Designing a minibinder against an Omnitrophota archease

The starting design is a helical minibinder of 65 residues that lies against archease from an unclassified Candidatus Omnitrophota. All structures and outcomes here are computed, so every statement about binding is a prediction and not a measurement.

Target sequence: MNDRQPYEFFDHTADIGIRAEAPTLGELLVRMAQGLTELLVEQSHIEAIEERAVRLEAPDATSLLLAWLKELLYWFSAEGFLPSRYELTDVGPTSLRGVVRGERFDPQRHQQGREVKAITRHLLRVEERGGRWHGEVIVDI

Starting binder sequence: DSPWWAEAVLNAPEYRRFFMEERGMSEEQIREFLGAISLREFQRYYGELRRAVEAYERRRRAAAQ

Predicted complex (target, then binder):
């Protein structure tokens, strides 16, 4: 079929959303991290053999979620680190610290998932409703 | 420094063997090849690479029997 326009549009799926809920903010942050990791690799078994300390501060819980996911994305982009276990302590709306365990990407055991270019501020939200924490974010793929 | 995907490939015996035996590349050449591409390019390339490595390993195992 011959296209007579000087340009054309093509399918480019740039976004995917991650949404979770949990009884605590710490558990919410873990569930959102698990969602991000599932996008990065399809094979879900990740050994918890390398440990990383984490400490983050942010002006509010929504910003804390953003900082958290950006840190995890950075660890993957810079070093190929894949998290699987979380021991978060001192989690509040403006800060978290703890230990993350996982391993480096191994092409024999892990299957690449989607490219995640950025964690965006689109639909970025953390709120407590009815005794549960809710979070969502759009990631740019 | 080498990007992490180059080191990941070199530390994975089946992938290392594929590049060295099937493609005839030295360790330095593998690092140069993989180090010349971005993470995005590696992610797109990885699917084809994995299939090629799996195919090579199947041929190698069959030849060893």
């Amino acid at each position: 079929m011959n296209d007579r326009q000087p340009y054309e549009f093509f399918d480019h799926t740039a976004d995917i959303g991650i949404r979770a809920e949990a009884p605590t903010l710490g558990e919410l942050l873990v569930r959102m991290a698990q969602g991000l990791t599932e996008l990065l690799v399809e094979q879900s078994h990740i050994e918890a053999i390398e440990e990383r300390a984490v400490r983050l501060e942010a002006p509010d819980a929504t910003s804390l979620l953003l900082a958290w996911l950006k840190e995890l994305l950075y660890w993957f982009s810079a070093e190929g680190f894949l998290p699987s276990r979380y021991e978060l302590t001192d989690v509040g709306p403006t800060s978290l610290r703890g230990v993350v365990r996982g391993e480096r990407f191994d092409p024999q055991r892990h299957q690449q998932g989607r490219e995640v270019k950025a964690i965006t501020r689109h639909l970025l939200r953390v709120e407590e409703r009815g005794g549960r924490w809710h979070g969502e974010v759009i990631v740019d793929i | 420094d080498s990007p992490w995907w180059a080191e990941a490939v070199l530390n994975a015996p089946e992938y290392r063997r594929f590049f060295m035996e099937e493609r005839g590349m030295s360790e330095e050449q593998i690092r140069e090849f993989l180090g010349a591409i971005s993470l995005r390019e590696f992610q797109r390339y990885y699917g084809e690479l994995r299939r090629a490595v799996e195919a090579y390993e199947r041929r190698r195992r069959a030849a060893a029997q």

Residues named below with numbers of 76 or higher belong to the target, and the rest belong to the binder. W4, in binder helix 1, rests against target F76, A78, E79, G80 and F105. A12, in a loop, joins E14 and Y15 of helix 2 at the target loop carrying P107 and Q108. Helix 4 presents L39, R40, Q43 and Y46 to a surface that includes target S77, F105, Q112 and E115. Each round alters the running best, initially this design, and is compared with it.

Round 1. Y15D/Q43N changes a tyrosine that packs on target P107 and Q108 and hydrogen-bonds to the P107 backbone, along with a glutamine lying against Q112 and E115. Computed binding goes down sharply. The variant has no reliable pose, so its contacts are unknown. Both side chains shorten, and aspartate is probably a poor substitute for an aromatic ring against proline.

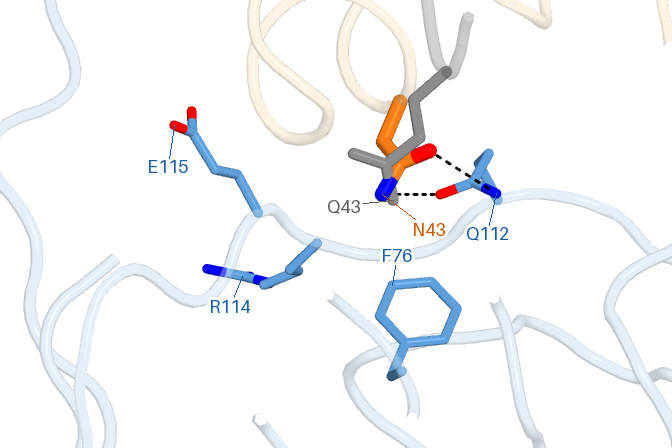
Q43N near target Q112 and E115, with the old side chain gray, the new one orange and target residues blue. Throughout, dashed lines are the polar contacts of just the one model drawn; the text follows the consensus of the predictions, so the two can differ.

Round 2. In E14A/Q43R, the outgoing glutamate packs on target Q108 and hydrogen-bonds to it through its own backbone, while Q43 touches Q112 and E115. The pair is predicted to weaken binding, and its placement is uncertain. Alanine keeps the backbone but may offer Q108 too little surface.

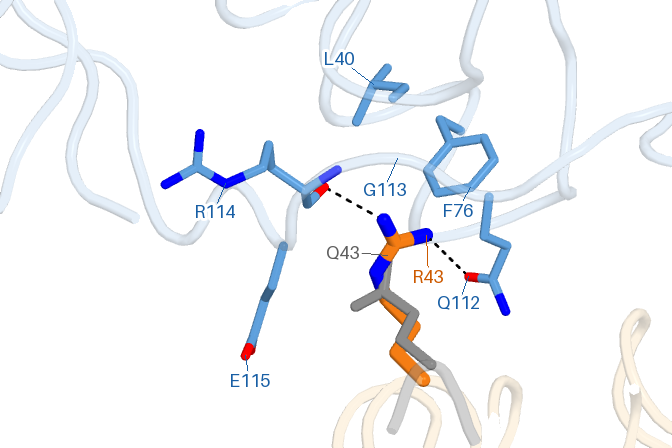
Q43R with target Q112, G113 and E115.

Round 3. W4I/A12W replaces the tryptophan that packs across target F76, A78 to G80 and F105 and hydrogen-bonds to the F76 and S77 backbone, plus the alanine against P107 and Q108. It is predicted to be severely damaging. No dependable pose emerges, but isoleucine lacks the indole's breadth and hydrogen-bond donor, and tryptophan could crowd position 12.

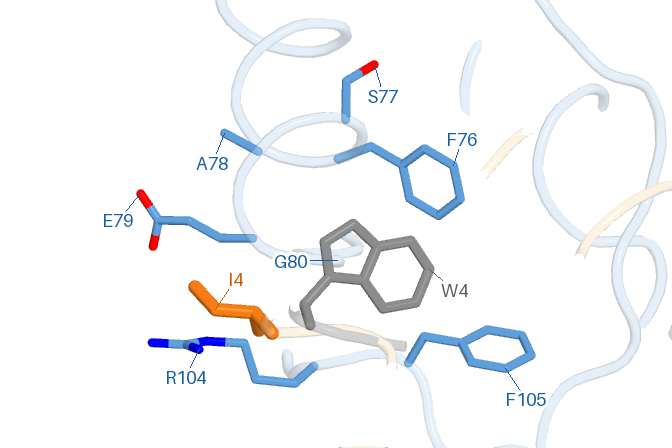
W4I, laid onto the earlier design's pose, with target F76, S77 and F105.

Round 4. Q43K/R50N alters the glutamine against target Q112 and E115 and a helix 4 arginine that only grazes Q111. The variant underperforms in silico by a wide margin and cannot be placed with confidence. A positive charge offered near E115 is apparently not enough, although either change could be responsible.

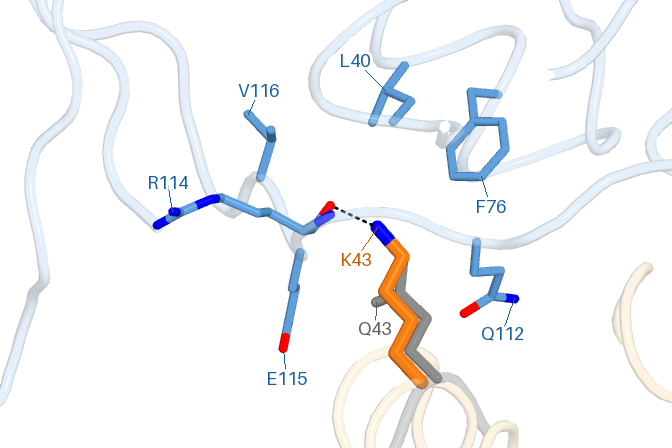
Q43K beside target Q112 and E115.

Round 5. A8L/E14H changes a helix 1 alanine in light contact with target F105 and P107, and the glutamate against Q108. It is predicted to destabilize the complex. With the pose unresolved, one can only suspect that leucine needs more room than position 8 provides, or that histidine fits Q108 poorly.

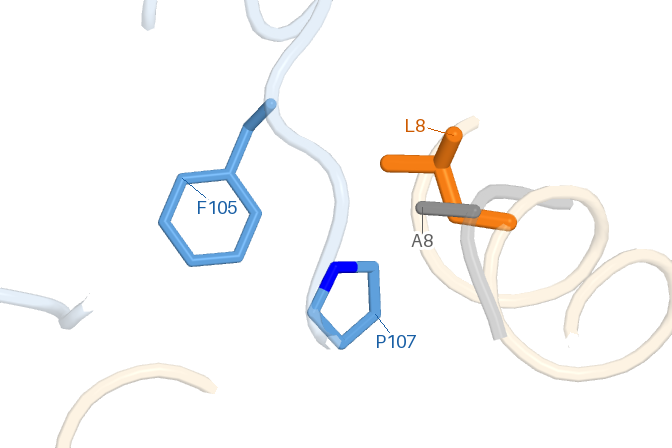
A8L facing target F105 and P107.

Round 6. L39F/R50M involves the leucine packed on target S77 and the arginine skimming Q111. Computed binding goes down, and no trustworthy arrangement is found. The rigid ring may fit less well than leucine, while methionine gives up arginine's charge and hydrogen-bond donors.

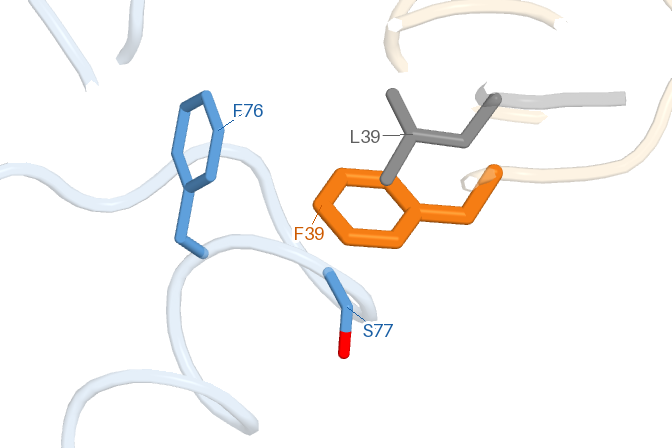
L39F near target F76 and S77.

Round 7. A12S/R50L replaces the alanine resting on target P107 and Q108 and, again, the arginine at the edge of Q111. The combination is predicted to be damaging. Its pose is too uncertain to explain why, though all the variants so far that remove R50 have fared worse.

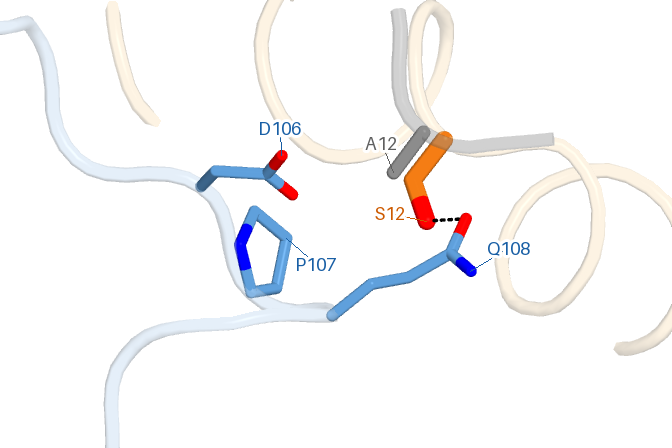
A12S beside target D106, P107 and Q108.

Round 8. A8G/Q43L changes the alanine brushing target F105 and P107 and the glutamine on Q112 and E115. This is predicted to weaken binding greatly, leaving no credible pose. Glycine tends to loosen helices and may unsettle the one carrying W4, so leucine at 43 cannot be judged separately.

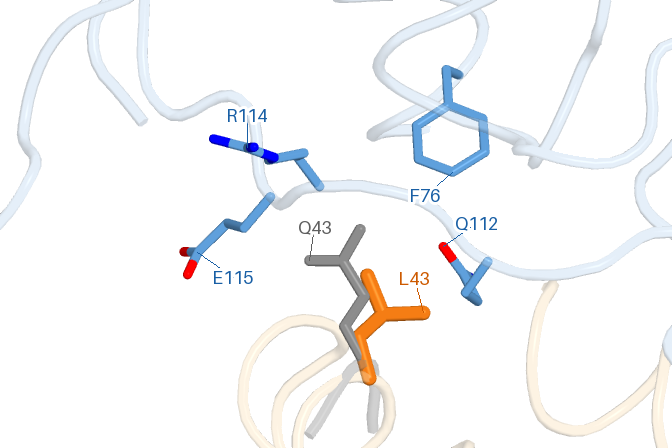
Q43L, laid onto the earlier design's pose, near target Q112 and E115.

Round 9. A8S/F42L alters two marginal contacts, A8 with target F105 and P107, and F42 of helix 4 with Q112. Computed binding falls steeply, and the binder's position is unclear. Such light contacts do not explain the loss; perhaps these residues support the binder's own fold.

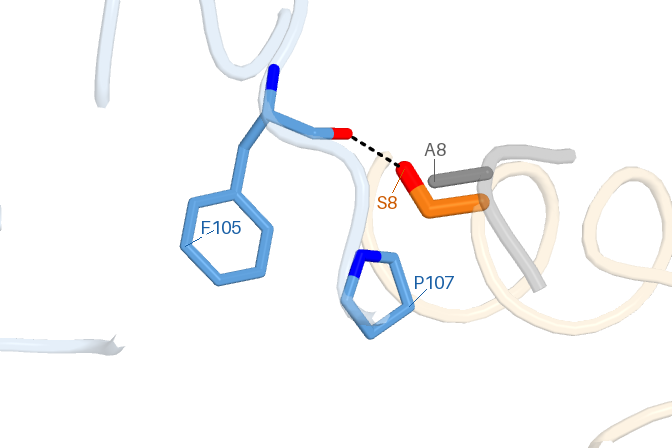
A8S with target F105 and P107.

Round 10. W4I/A12H revisits the tryptophan spanning target F76 to G80 and F105, and the alanine on P107 and Q108. The pair is predicted to destabilize the complex severely, with no convincing pose. Losing the indole is a plausible cause shared with round 3, but both variants also enlarge residue 12.

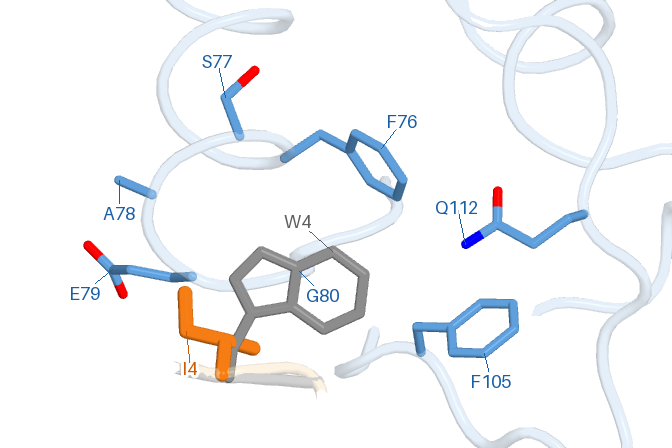
W4I, laid onto the earlier design's pose, among target F76, E79, G80 and F105.

Round 11. Q43R/Y46L changes the glutamine on target Q112 and E115, and a tyrosine that packs on F105, P107 and Q112 and hydrogen-bonds to the P107 and H110 backbone. It outperforms in silico and becomes the running best. R43 packs on E115, hydrogen-bonds to the G113 backbone, and uses its own backbone to bond with Q112. L46 keeps the F105 and Q112 packing, R50 gains a hydrogen bond to the P107 backbone, and R40 stops packing on K117. The smaller leucine may let R50 reach the loop. Q43R also appears in round 2, so its value may depend on the accompanying change.

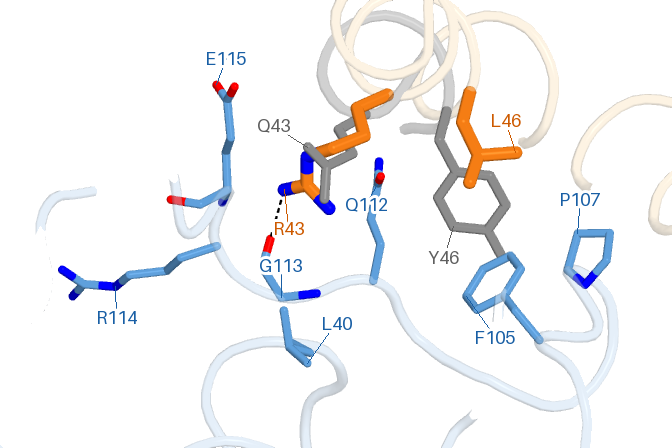
Q43R/Y46L with target F105, P107, Q112, G113 and E115.

Round 12. A8G/R43K alters the alanine grazing target F105 and P107 and the arginine now engaging Q112, G113 and E115. It is predicted to be highly damaging, and no pose is well supported. Glycine may again loosen helix 1, or lysine may fit poorly; each has already appeared in a large loss.

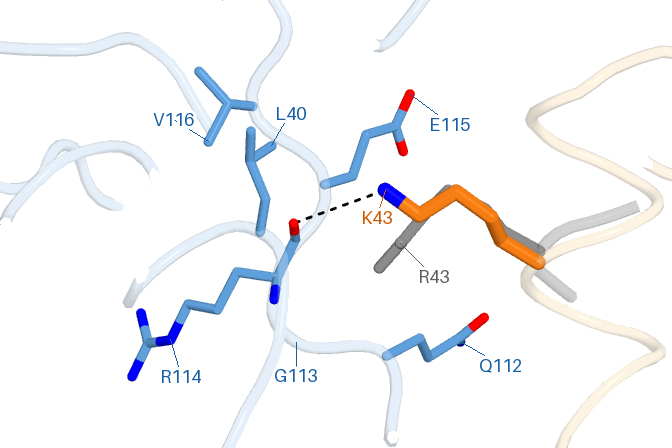
R43K near target Q112, G113 and E115.

Round 13. P13Q/R40Y replaces a helix 2 proline in faint contact with target Q108, and an arginine that packs on and forms a salt bridge with E115 while lying near the like-charged K117. Computed binding goes down. The Q13 backbone hydrogen-bonds to Q108, and Y40 still packs on E115, but the salt bridge is gone. That loss, or the loss of proline's rigidity, may outweigh the new bond.

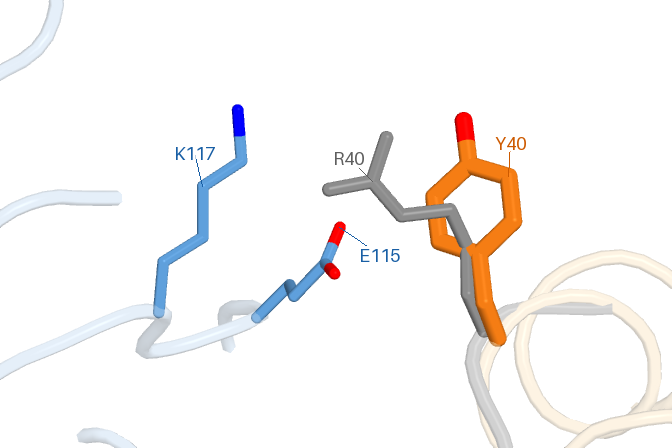
R40Y beside target E115 and K117.

Round 14. E14Q/R43I changes the glutamate against target Q108 and the arginine contacting Q112, G113 and E115. The pair is predicted to strengthen binding greatly and is carried forward as the running best. Q14 keeps the same Q108 contacts without the charge. I43 simply packs on Q112, while R50 gains packing on Q111 and a hydrogen bond to Q112. A compact, branched side chain may help helix 4 settle against this loop, though neither change can take the credit alone.

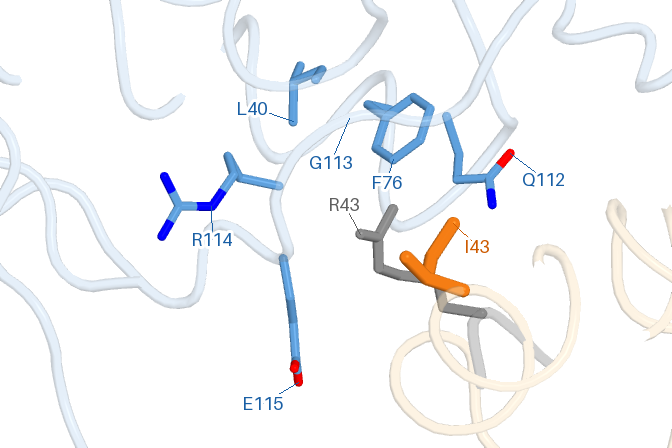
R43I with target Q112, G113 and E115.

Round 15. P13N/R44H alters the proline at the fringe of target Q108 and a helix 4 arginine that forms a salt bridge with E115. It underperforms badly in silico and has no secure pose. Histidine is shorter and mostly neutral, so it probably cannot sustain the bridge, though removing proline could also contribute.

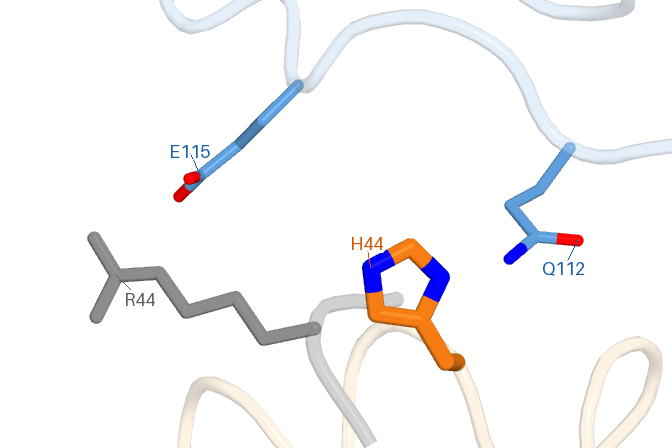
R44H, laid onto the earlier design's pose, near target Q112 and E115.

Round 16. W5Y/Q14N changes a tryptophan that just brushes target S77, and the glutamine packed on and backbone-bonded to Q108. The pair is predicted to be tolerated, scoring about the same, and the running best is retained. Y5 makes no consistent target contact, while N14 preserves both interactions with Q108. This suggests that either amide serves at 14 and that W5 adds little to the interface.

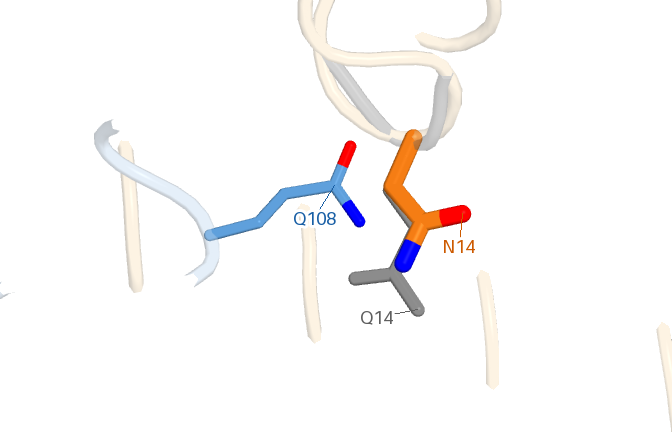
Q14N against target Q108.

Round 17. R40H/R50K replaces the arginine paired with target E115, and the one that packs on Q111 and hydrogen-bonds to Q112 and the P107 and H110 backbone. It is predicted to weaken binding. H40 packs on E115 and K117 but trades the salt bridge for a hydrogen bond to E115. K50 keeps the backbone bonds and loses Q111 and Q112. Arginine's broad, charged tip probably serves these sites more fully.

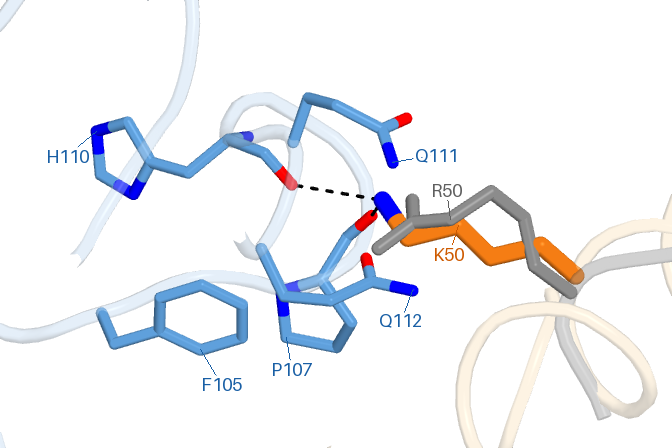
R50K with target P107, H110, Q111 and Q112.

Round 18. P13Y/I43E changes the proline lightly touching target Q108 and the isoleucine packed on Q112. Computed binding drops sharply. The Y13 backbone hydrogen-bonds to Q108, but E43 loses the Q112 packing and sits close to the negative E115, and R50 no longer packs on Q111. Charge repulsion is a likely contributor, alongside the missing proline.

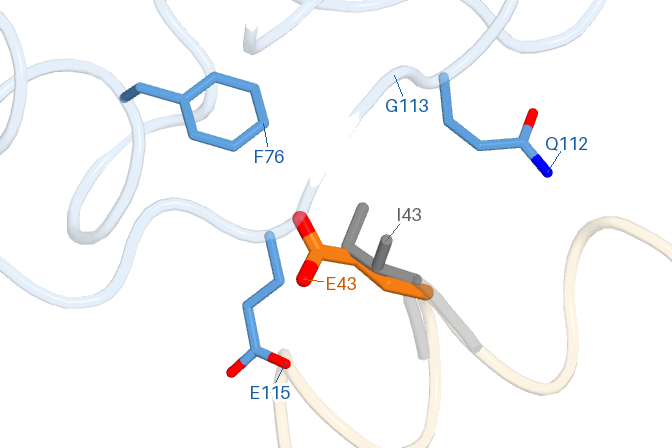
I43E near target Q112 and E115.

The best design overall comes from round 14 and differs from the start by E14Q/Q43I/Y46L. It far outperforms the starting design in silico, and its interface is predicted with confidence.

Final binder sequence: DSPWWAEAVLNAPQYRRFFMEERGMSEEQIREFLGAISLREFIRYLGELRRAVEAYERRRRAAAQ

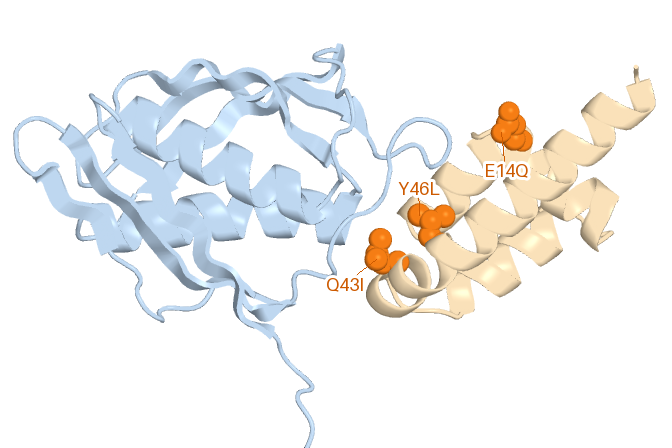
The whole final complex, with the target pale blue, the binder pale orange and side chains that differ from the start as orange spheres.

Because changes always come in pairs, what this target wants at any one position is an inference. The predictions favor tryptophan at binder position 4, covering the patch around target F76 and F105, with L39 packed on F76 and S77. At target P107 and Q108, they favor a small A12, a neutral amide at 14 and the ring and hydroxyl of Y15. Along helix 4, they favor isoleucine at 43 and leucine at 46 against Q112, arginines at 40 and 44 pairing with E115, and arginine at 50 hydrogen-bonding to the loop from P107 to Q112.

The predictions argue against a negative charge near target E115, against swapping out those arginines, and against trading W4 for a smaller aliphatic residue. Light contact is also no assurance that a position is free to vary, since every variant that replaces binder A8 or P13 is predicted to bind less well.